Engineer: The target is the molybdopterin synthase sulfur carrier subunit from Robiginitomaculum sp.: MQDITIQLFGAFRPLGATMALQVPKGASVHDVRAAFADNLPKDLHDLLEVSRFADERAVLAENAIVVENSKLAVLPPVSGG

The starting antibody Fv, numbered sequentially along each chain, is: VH: EVQLVQSGAEVKKPGASVKVSCKASGYTFTDNAMYWVRQAPGQGLEWIGEIIIGMRLTNFNEKFKSRATLTVDTSTSTAYLELSSLRSEDTAVYYCARGFTLDYWGQGTLVTVSS VL: DIQMTQSPSSLSASVGDRVTITCKASQNVYRQVAWFQQKPGKAPKGLIYSASTLQSGVPSRFSGSGSGTDFTLTISSLQPEDFATYYCQQSYGDTWTFGQGTKVEIK

The predicted pose of the binder on its target:
Amino acid sequence: MQDITIQLFGAFRPLGATMALQVPKGASVHDVRAAFADNLPKDLHDLLEVSRFADERAVLAENAIVVENSKLAVLPPVSGG
Amino acid sequence: EVQLVQSGAEVKKPGASVKVSCKASGYTFTDNAMYWVRQAPGQGLEWIGEIIIGMRLTNFNEKFKSRATLTVDTSTSTAYLELSSLRSEDTAVYYCARGFTLDYWGQGTLVTVSS
Amino acid sequence: DIQMTQSPSSLSASVGDRVTITCKASQNVYRQVAWFQQKPGKAPKGLIYSASTLQSGVPSRFSGSGSGTDFTLTISSLQPEDFATYYCQQSYGDTWTFGQGTKVEIK
Repeated sequence: MQDITIQLFGAFRPLGATMALQVPKGASVHDVRAAFADNLPKDLHDLLEVSRFADERAVLAENAIVVENSKLAVLPPVSGG
Repeated sequence: EVQLVQSGAEVKKPGASVKVSCKASGYTFTDNAMYWVRQAPGQGLEWIGEIIIGMRLTNFNEKFKSRATLTVDTSTSTAYLELSSLRSEDTAVYYCARGFTLDYWGQGTLVTVSS
Repeated sequence: DIQMTQSPSSLSASVGDRVTITCKASQNVYRQVAWFQQKPGKAPKGLIYSASTLQSGVPSRFSGSGSGTDFTLTISSLQPEDFATYYCQQSYGDTWTFGQGTKVEIK
């Protein structure tokens, strides 16, 4: 297992500024999305499905491998209006 | 209504650069992403890259990474694709599309590269 | 890169027909598949994302299914405006890739 931190944006912010998660070593962004989903209210699951993950340098592909102590962000679309 | 309006057709020589614009309206530009896709004549679709506008974070198809630049001007709600070192095989219609689901697409910009 | 292979490459159908288009990924893409419609001279239009979720405003005769490597777009009763080329696309890999397209023509 390895530790990661996700900075929360948009409609995820009421859950806190960040969320700490543990994921297996060799986990992908897809696996992080699944772990994050386990800590979300169900009414946010559709939003998560269309959200992107990023690190400090780039938007991450769904199959990108995360490393220990990664600082990730989850970036939801914000409804316009 | 969401609209994406792209700049007009361009004719370029090999080795030149092109900068295609995509002006967004009808939604909060900075809260979304912009994706760029091209289509060579008679061919299918090819993803170029994406930019998360509010963070200015990008991701590229490796094929284009050394030649493509994605930028935004938030004061005009406009996204830009710049492609350098053009070759004849870069002749295509270039599209912008709104992330995260690619629900709305621009009308396309034909870029022709010929000597 | 993850390859997306569509079948068939083209088909002829009549108004009212049920049309099925398949897309096979070269590796597991989970549910990270979208479908697009493109008419000649027009930009693509999003139909389905996340394998089975209809985009807003898309008619209910369109449906998507699948996960893993095998995906299907179905048009339950083909309408005159549905004659177009259809593309699947995966968004799991580090490079997003499209299928080669399926042209649906009038019989």

Analyst: All structures and binding effects here come from computation, not measurement.

Engineer: VL Tyr30 rests against the target's His30. Would VL Tyr30Glu make the antibody lose grip?

Analyst: Yes, the predicted grip loosens sharply. No reliable binding pose emerges, perhaps because glutamate offers no ring to lay against the histidine.

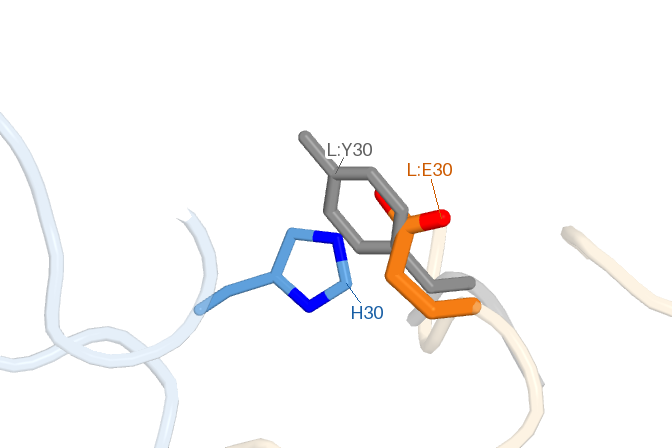
VL Tyr30Glu beside target His30, with the old side chain gray, the new one orange and the target blue. Dashes in these pictures mark polar contacts in a single prediction; a bond that most other predictions lack is treated as absent in the text.

Engineer: VH Asp31 touches target Val78. Should I expect VH Asp31Thr to bind better or worse?

Analyst: Much worse, by prediction. The complex no longer settles into a credible arrangement, which that contact alone doesn't explain.

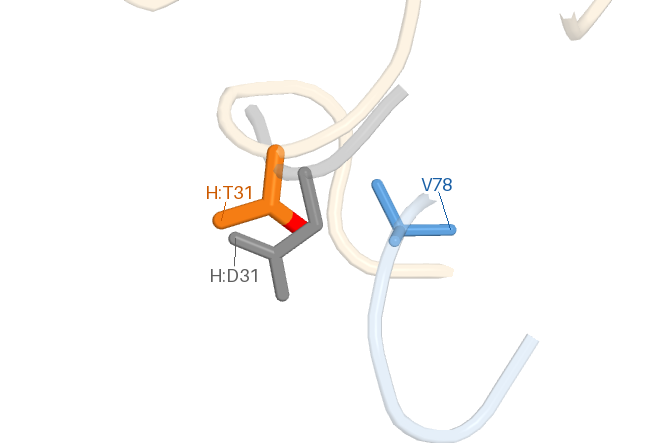
VH Asp31Thr with target Val78.

Engineer: VL Tyr49, in the framework, lies against target Val50. Does VL Tyr49Trp bind less well?

Analyst: Yes, far less well in the model. Its placement becomes uncertain; the broad double ring may not fit there.

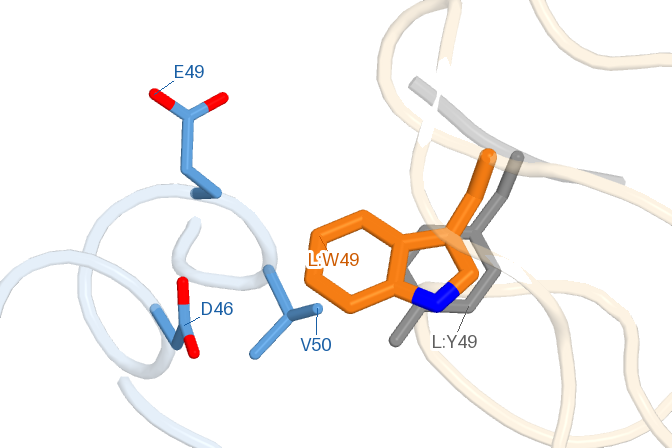
VL Tyr49Trp with target Asp46, Glu49 and Val50.

Engineer: VH Asn59, in CDR-H2, contacts target Val59. Does VH Asn59Leu favour binding or disfavour it?

Analyst: The prediction favours it, making this the running best. Leucine keeps the Val59 contact and adds target Ala61. A nonpolar side chain probably suits these two nonpolar neighbours better than an amide does.

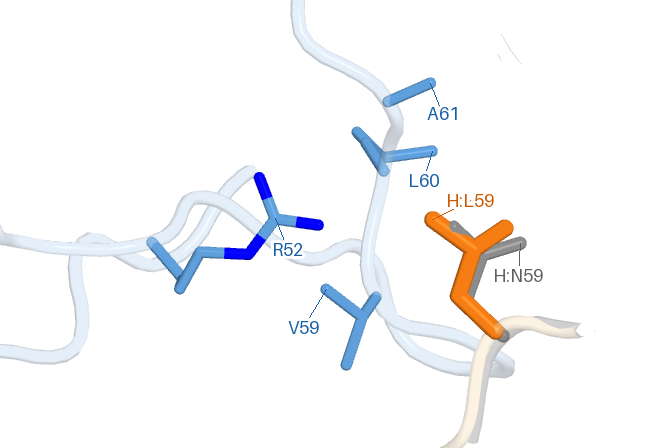
VH Asn59Leu with target Arg52, Val59, Leu60 and Ala61.

Engineer: VL Gly93, in CDR-L3, only grazes target Ala61 and Asn63. What does adding VL Gly93Tyr do to binding strength?

Analyst: Predicted strength falls steeply. The tyrosine meets Asn63, but VH Leu59 loses target Val59. The loop may need glycine's small size or backbone freedom.

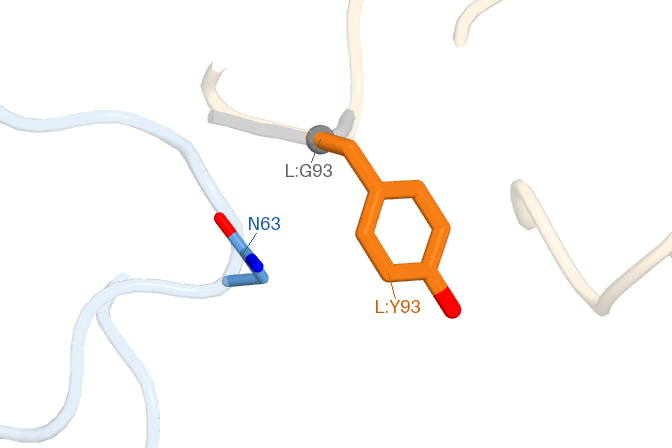
VL Gly93Tyr with target Asn63.

Engineer: VH Leu59 spans target Val59 and Ala61. Would VH Leu59Val loosen the grip?

Analyst: Yes, the computed grip is much weaker. Valine touches only Val59, and VL Asp94 loses its backbone hydrogen bond to target Asn63. Leucine's reach seems to matter as well as its nonpolar character.

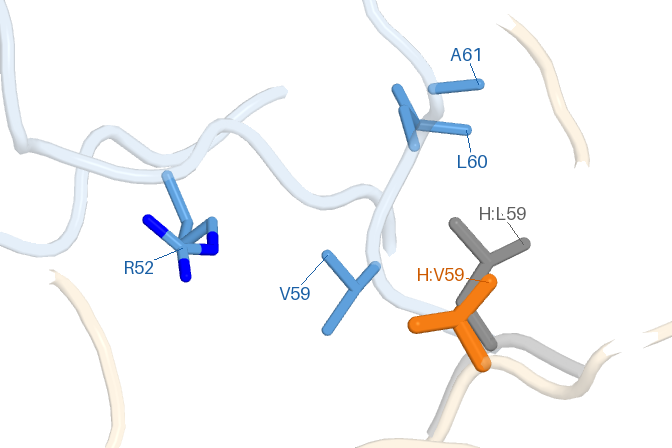
VH Leu59Val with target Arg52, Val59, Leu60 and Ala61.

Engineer: Back to VL Tyr30, against target His30. Is VL Tyr30Thr a better or worse candidate than the running best?

Analyst: Worse; predicted binding drops. The pose shifts and threonine just brushes target Val50. VH Phe100 picks up target Leu75, but VH Leu59 loses Ala61, VL Ser50 loses Glu49, and VL Asp94 loses its bond to Asn63. The tyrosine may help hold the antibody's orientation.

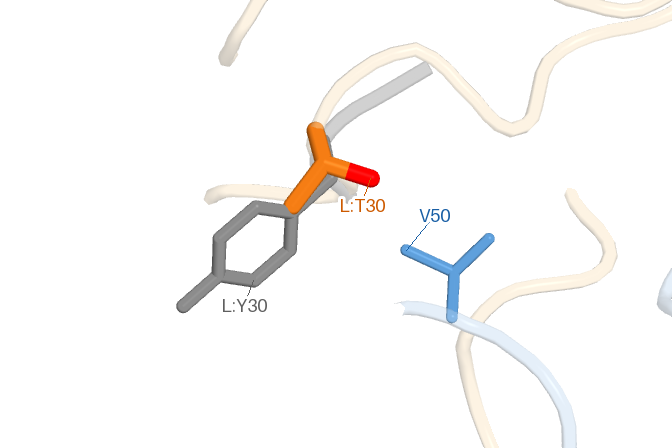
VL Tyr30Thr with target Val50, the old binder laid onto the new pose.

Engineer: Does VL Tyr49Arg, replacing the tyrosine on target Val50, bind less well than the running best?

Analyst: No, it is predicted to bind about as well, and isn't carried forward. Arginine keeps Val50 and forms a salt bridge with target Glu49, while VL Ser50 loses its contact with that glutamate. The gain and loss may cancel.

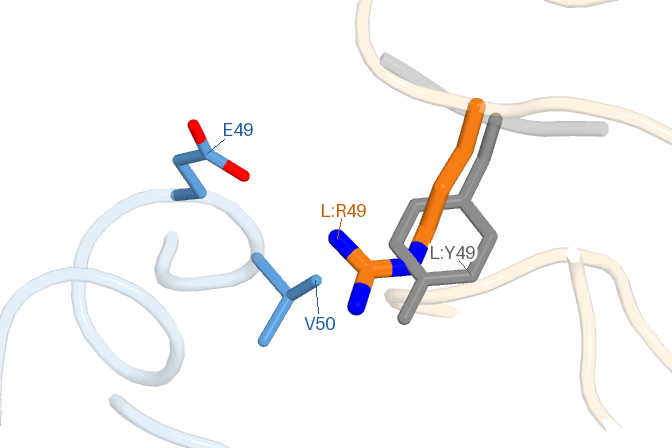
VL Tyr49Arg with target Glu49 and Val50.

Engineer: VL Tyr92 lies against target His30, Glu62 and Asn63, with backbone-to-backbone hydrogen bonds to the last two. Does VL Tyr92Ser favour binding?

Analyst: The model strongly disfavours it and finds no dependable pose. Serine could make the same backbone bonds, so the ring is probably needed to seat the loop.

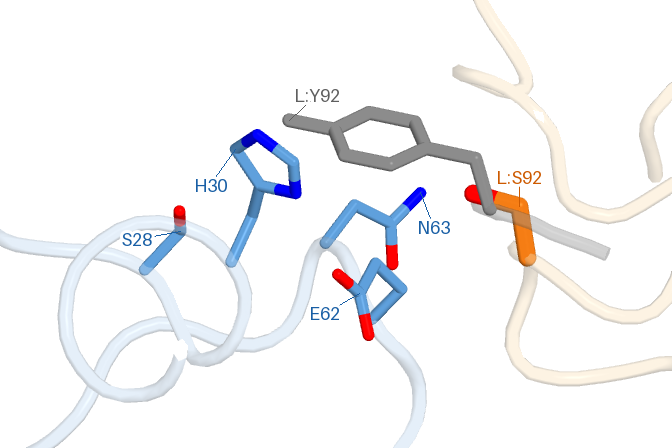
VL Tyr92Ser with target Ser28, His30, Glu62 and Asn63.

Engineer: VH Glu50 forms a salt bridge with target Arg52 and touches Val59. What is the impact of VH Glu50Trp?

Analyst: Expected binding strength decreases greatly, with no convincing complex. Tryptophan removes the charge pairing and may also crowd the site.

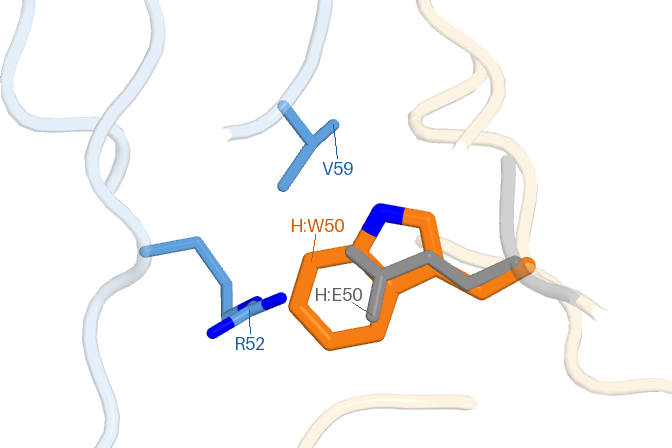
VH Glu50Trp laid onto the earlier design's pose, with target Arg52 and Val59.

Engineer: VL Asp94 makes a backbone hydrogen bond to target Asn63. Would VL Asp94Gln cost grip?

Analyst: Yes, the modelled grip loosens. The bond goes, and glutamine only skims target Ala61 and Asn63. Since the bond involves backbone, aspartate may work by shaping the loop.

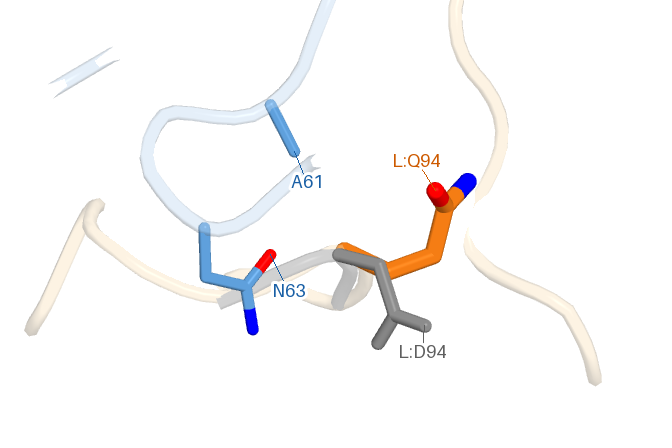
VL Asp94Gln with target Ala61 and Asn63.

Engineer: VL Ser50, in CDR-L2, sits against target Glu49. If I order VL Ser50Gly, should I expect better or worse binding?

Analyst: Worse, according to the prediction. Glycine hardly reaches Glu49, so even serine's small side chain appears to contribute.

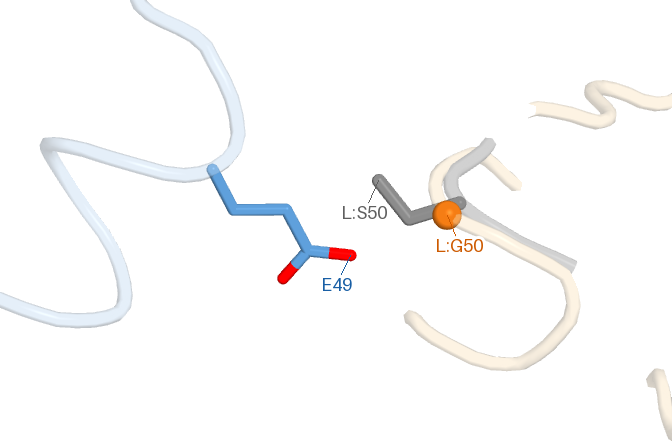
VL Ser50Gly with target Glu49.

Engineer: Does VL Tyr30Leu, replacing the ring on target His30, bind less well than the running best?

Analyst: Yes, predicted binding is far poorer, and no pose can be trusted. With glutamate, threonine and leucine all falling short, the aromatic ring looks like the useful feature.

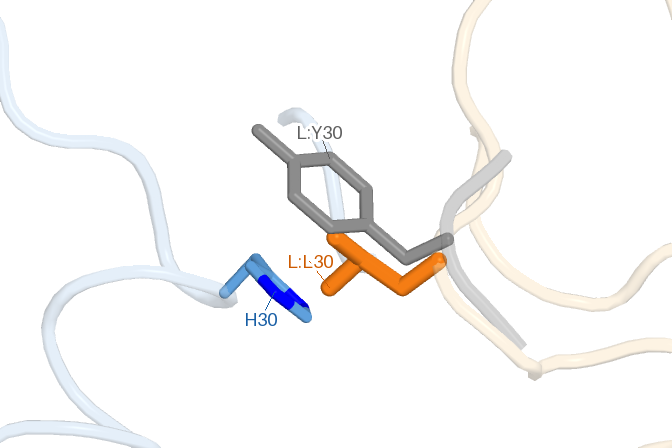
VL Tyr30Leu laid onto the earlier design's pose, with target His30.

Engineer: VH Glu50Ile replaces the glutamate that pairs with target Arg52 and touches Val59. Favoured or disfavoured?

Analyst: Disfavoured in the model. Isoleucine makes no lasting target contact, although VL Trp96 now meets Arg52. Both changes at this position remove the salt bridge, suggesting that the arginine wants an acidic partner.

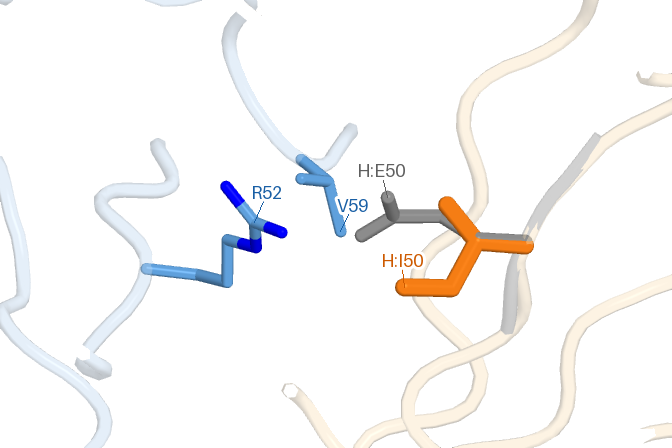
VH Glu50Ile with target Arg52 and Val59.

Engineer: VH Phe100, in CDR-H3, contacts target Val50, Arg52, Pro76 and Pro77 in the running best. How does VH Phe100Leu affect binding strength?

Analyst: Computed strength decreases. Leucine holds Val50 and Arg52 but misses both prolines, and VL Ser50 loses target Glu49. The smaller side chain probably covers too little of this surface.

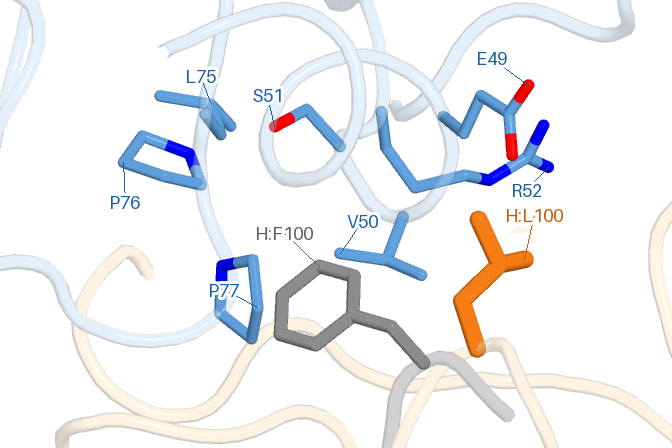
VH Phe100Leu with target residues including Val50, Arg52, Pro76 and Pro77.

Engineer: VH Ala33, in CDR-H1, has no consistent contact with the target. Would VH Ala33Tyr weaken the grip?

Analyst: No, the predicted grip tightens, and this becomes the running best. Tyrosine nestles against target Ser51, Arg52 and Pro77 and hydrogen-bonds to the backbone of Arg52 and Leu75. VH Phe100 trades the two prolines for target Glu62, VH Ile52 loses Arg52, and VL Ser50 gains a hydrogen bond to Glu49. The ring likely fills unused space while its hydroxyl anchors it.

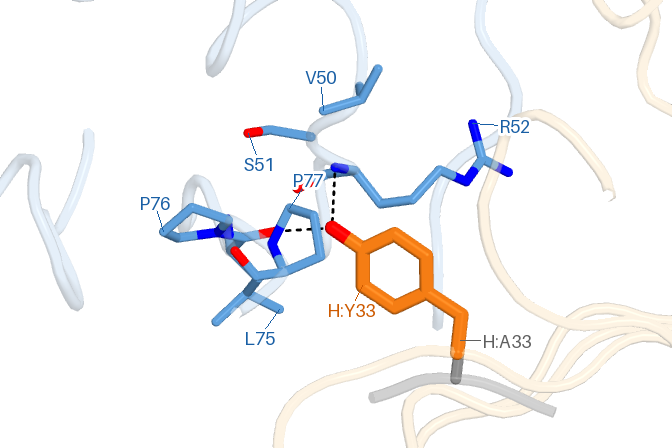
VH Ala33Tyr with target residues including Ser51, Arg52, Leu75 and Pro77.

Engineer: VL Tyr92 still contacts target His30, Glu62 and Asn63. Does VL Tyr92Asp bind better or worse than the running best?

Analyst: Far worse in the prediction, with no well-defined pose. Like serine, aspartate lacks the ring, and its charge may also be repelled by Glu62.

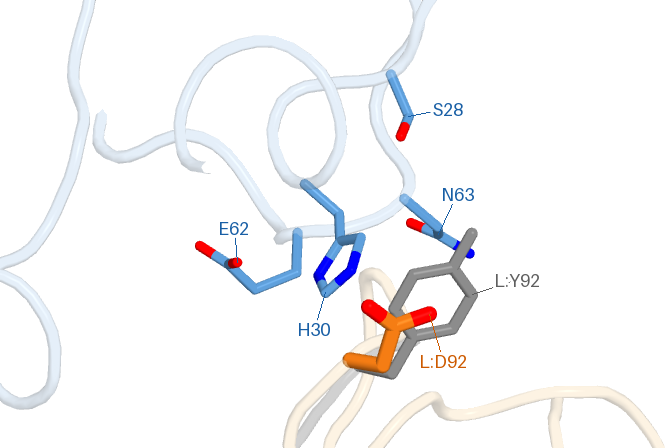
VL Tyr92Asp laid onto the earlier design's pose, with target Ser28, His30, Glu62 and Asn63.

Engineer: Which design comes out best overall?

Analyst: The one carrying VH Ala33Tyr + VH Asn59Leu. It is predicted to bind far better than the starting antibody, with a confidently modelled interface: VH: EVQLVQSGAEVKKPGASVKVSCKASGYTFTDNYMYWVRQAPGQGLEWIGEIIIGMRLTLFNEKFKSRATLTVDTSTSTAYLELSSLRSEDTAVYYCARGFTLDYWGQGTLVTVSS VL: DIQMTQSPSSLSASVGDRVTITCKASQNVYRQVAWFQQKPGKAPKGLIYSASTLQSGVPSRFSGSGSGTDFTLTISSLQPEDFATYYCQQSYGDTWTFGQGTKVEIK

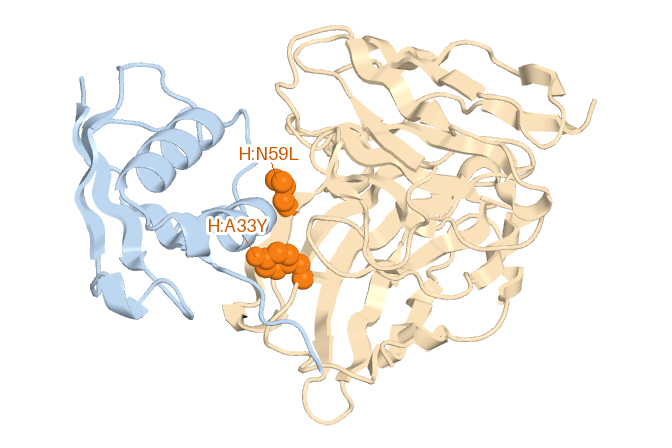
The final complex, target pale blue and binder pale orange, with the side chains that differ from the start as orange spheres.

Engineer: What does this target want from a binder?

Analyst: Around target Arg52, the predictions favour an acidic partner at VH 50, a phenylalanine at VH 100, and a tyrosine at VH 33 that can bond to the target's backbone. The nonpolar patch at target Val59 and Ala61 suits a leucine at VH 59, long enough to cover both. Target His30 favours tyrosines at VL 30 and VL 92, the latter also pairing its backbone with Glu62 and Asn63.

They also favour keeping VH Asp31 by target Val78, VL Ser50 by Glu49, and VL Gly93 and Asp94 by Asn63. VL 49 accepts tyrosine or arginine, though the added salt bridge brings no net predicted gain. The changes to avoid are stripping the aromatic rings, removing the charge that faces Arg52, shortening VH Leu59, and putting tryptophan at VL 49 or tyrosine at VL 93.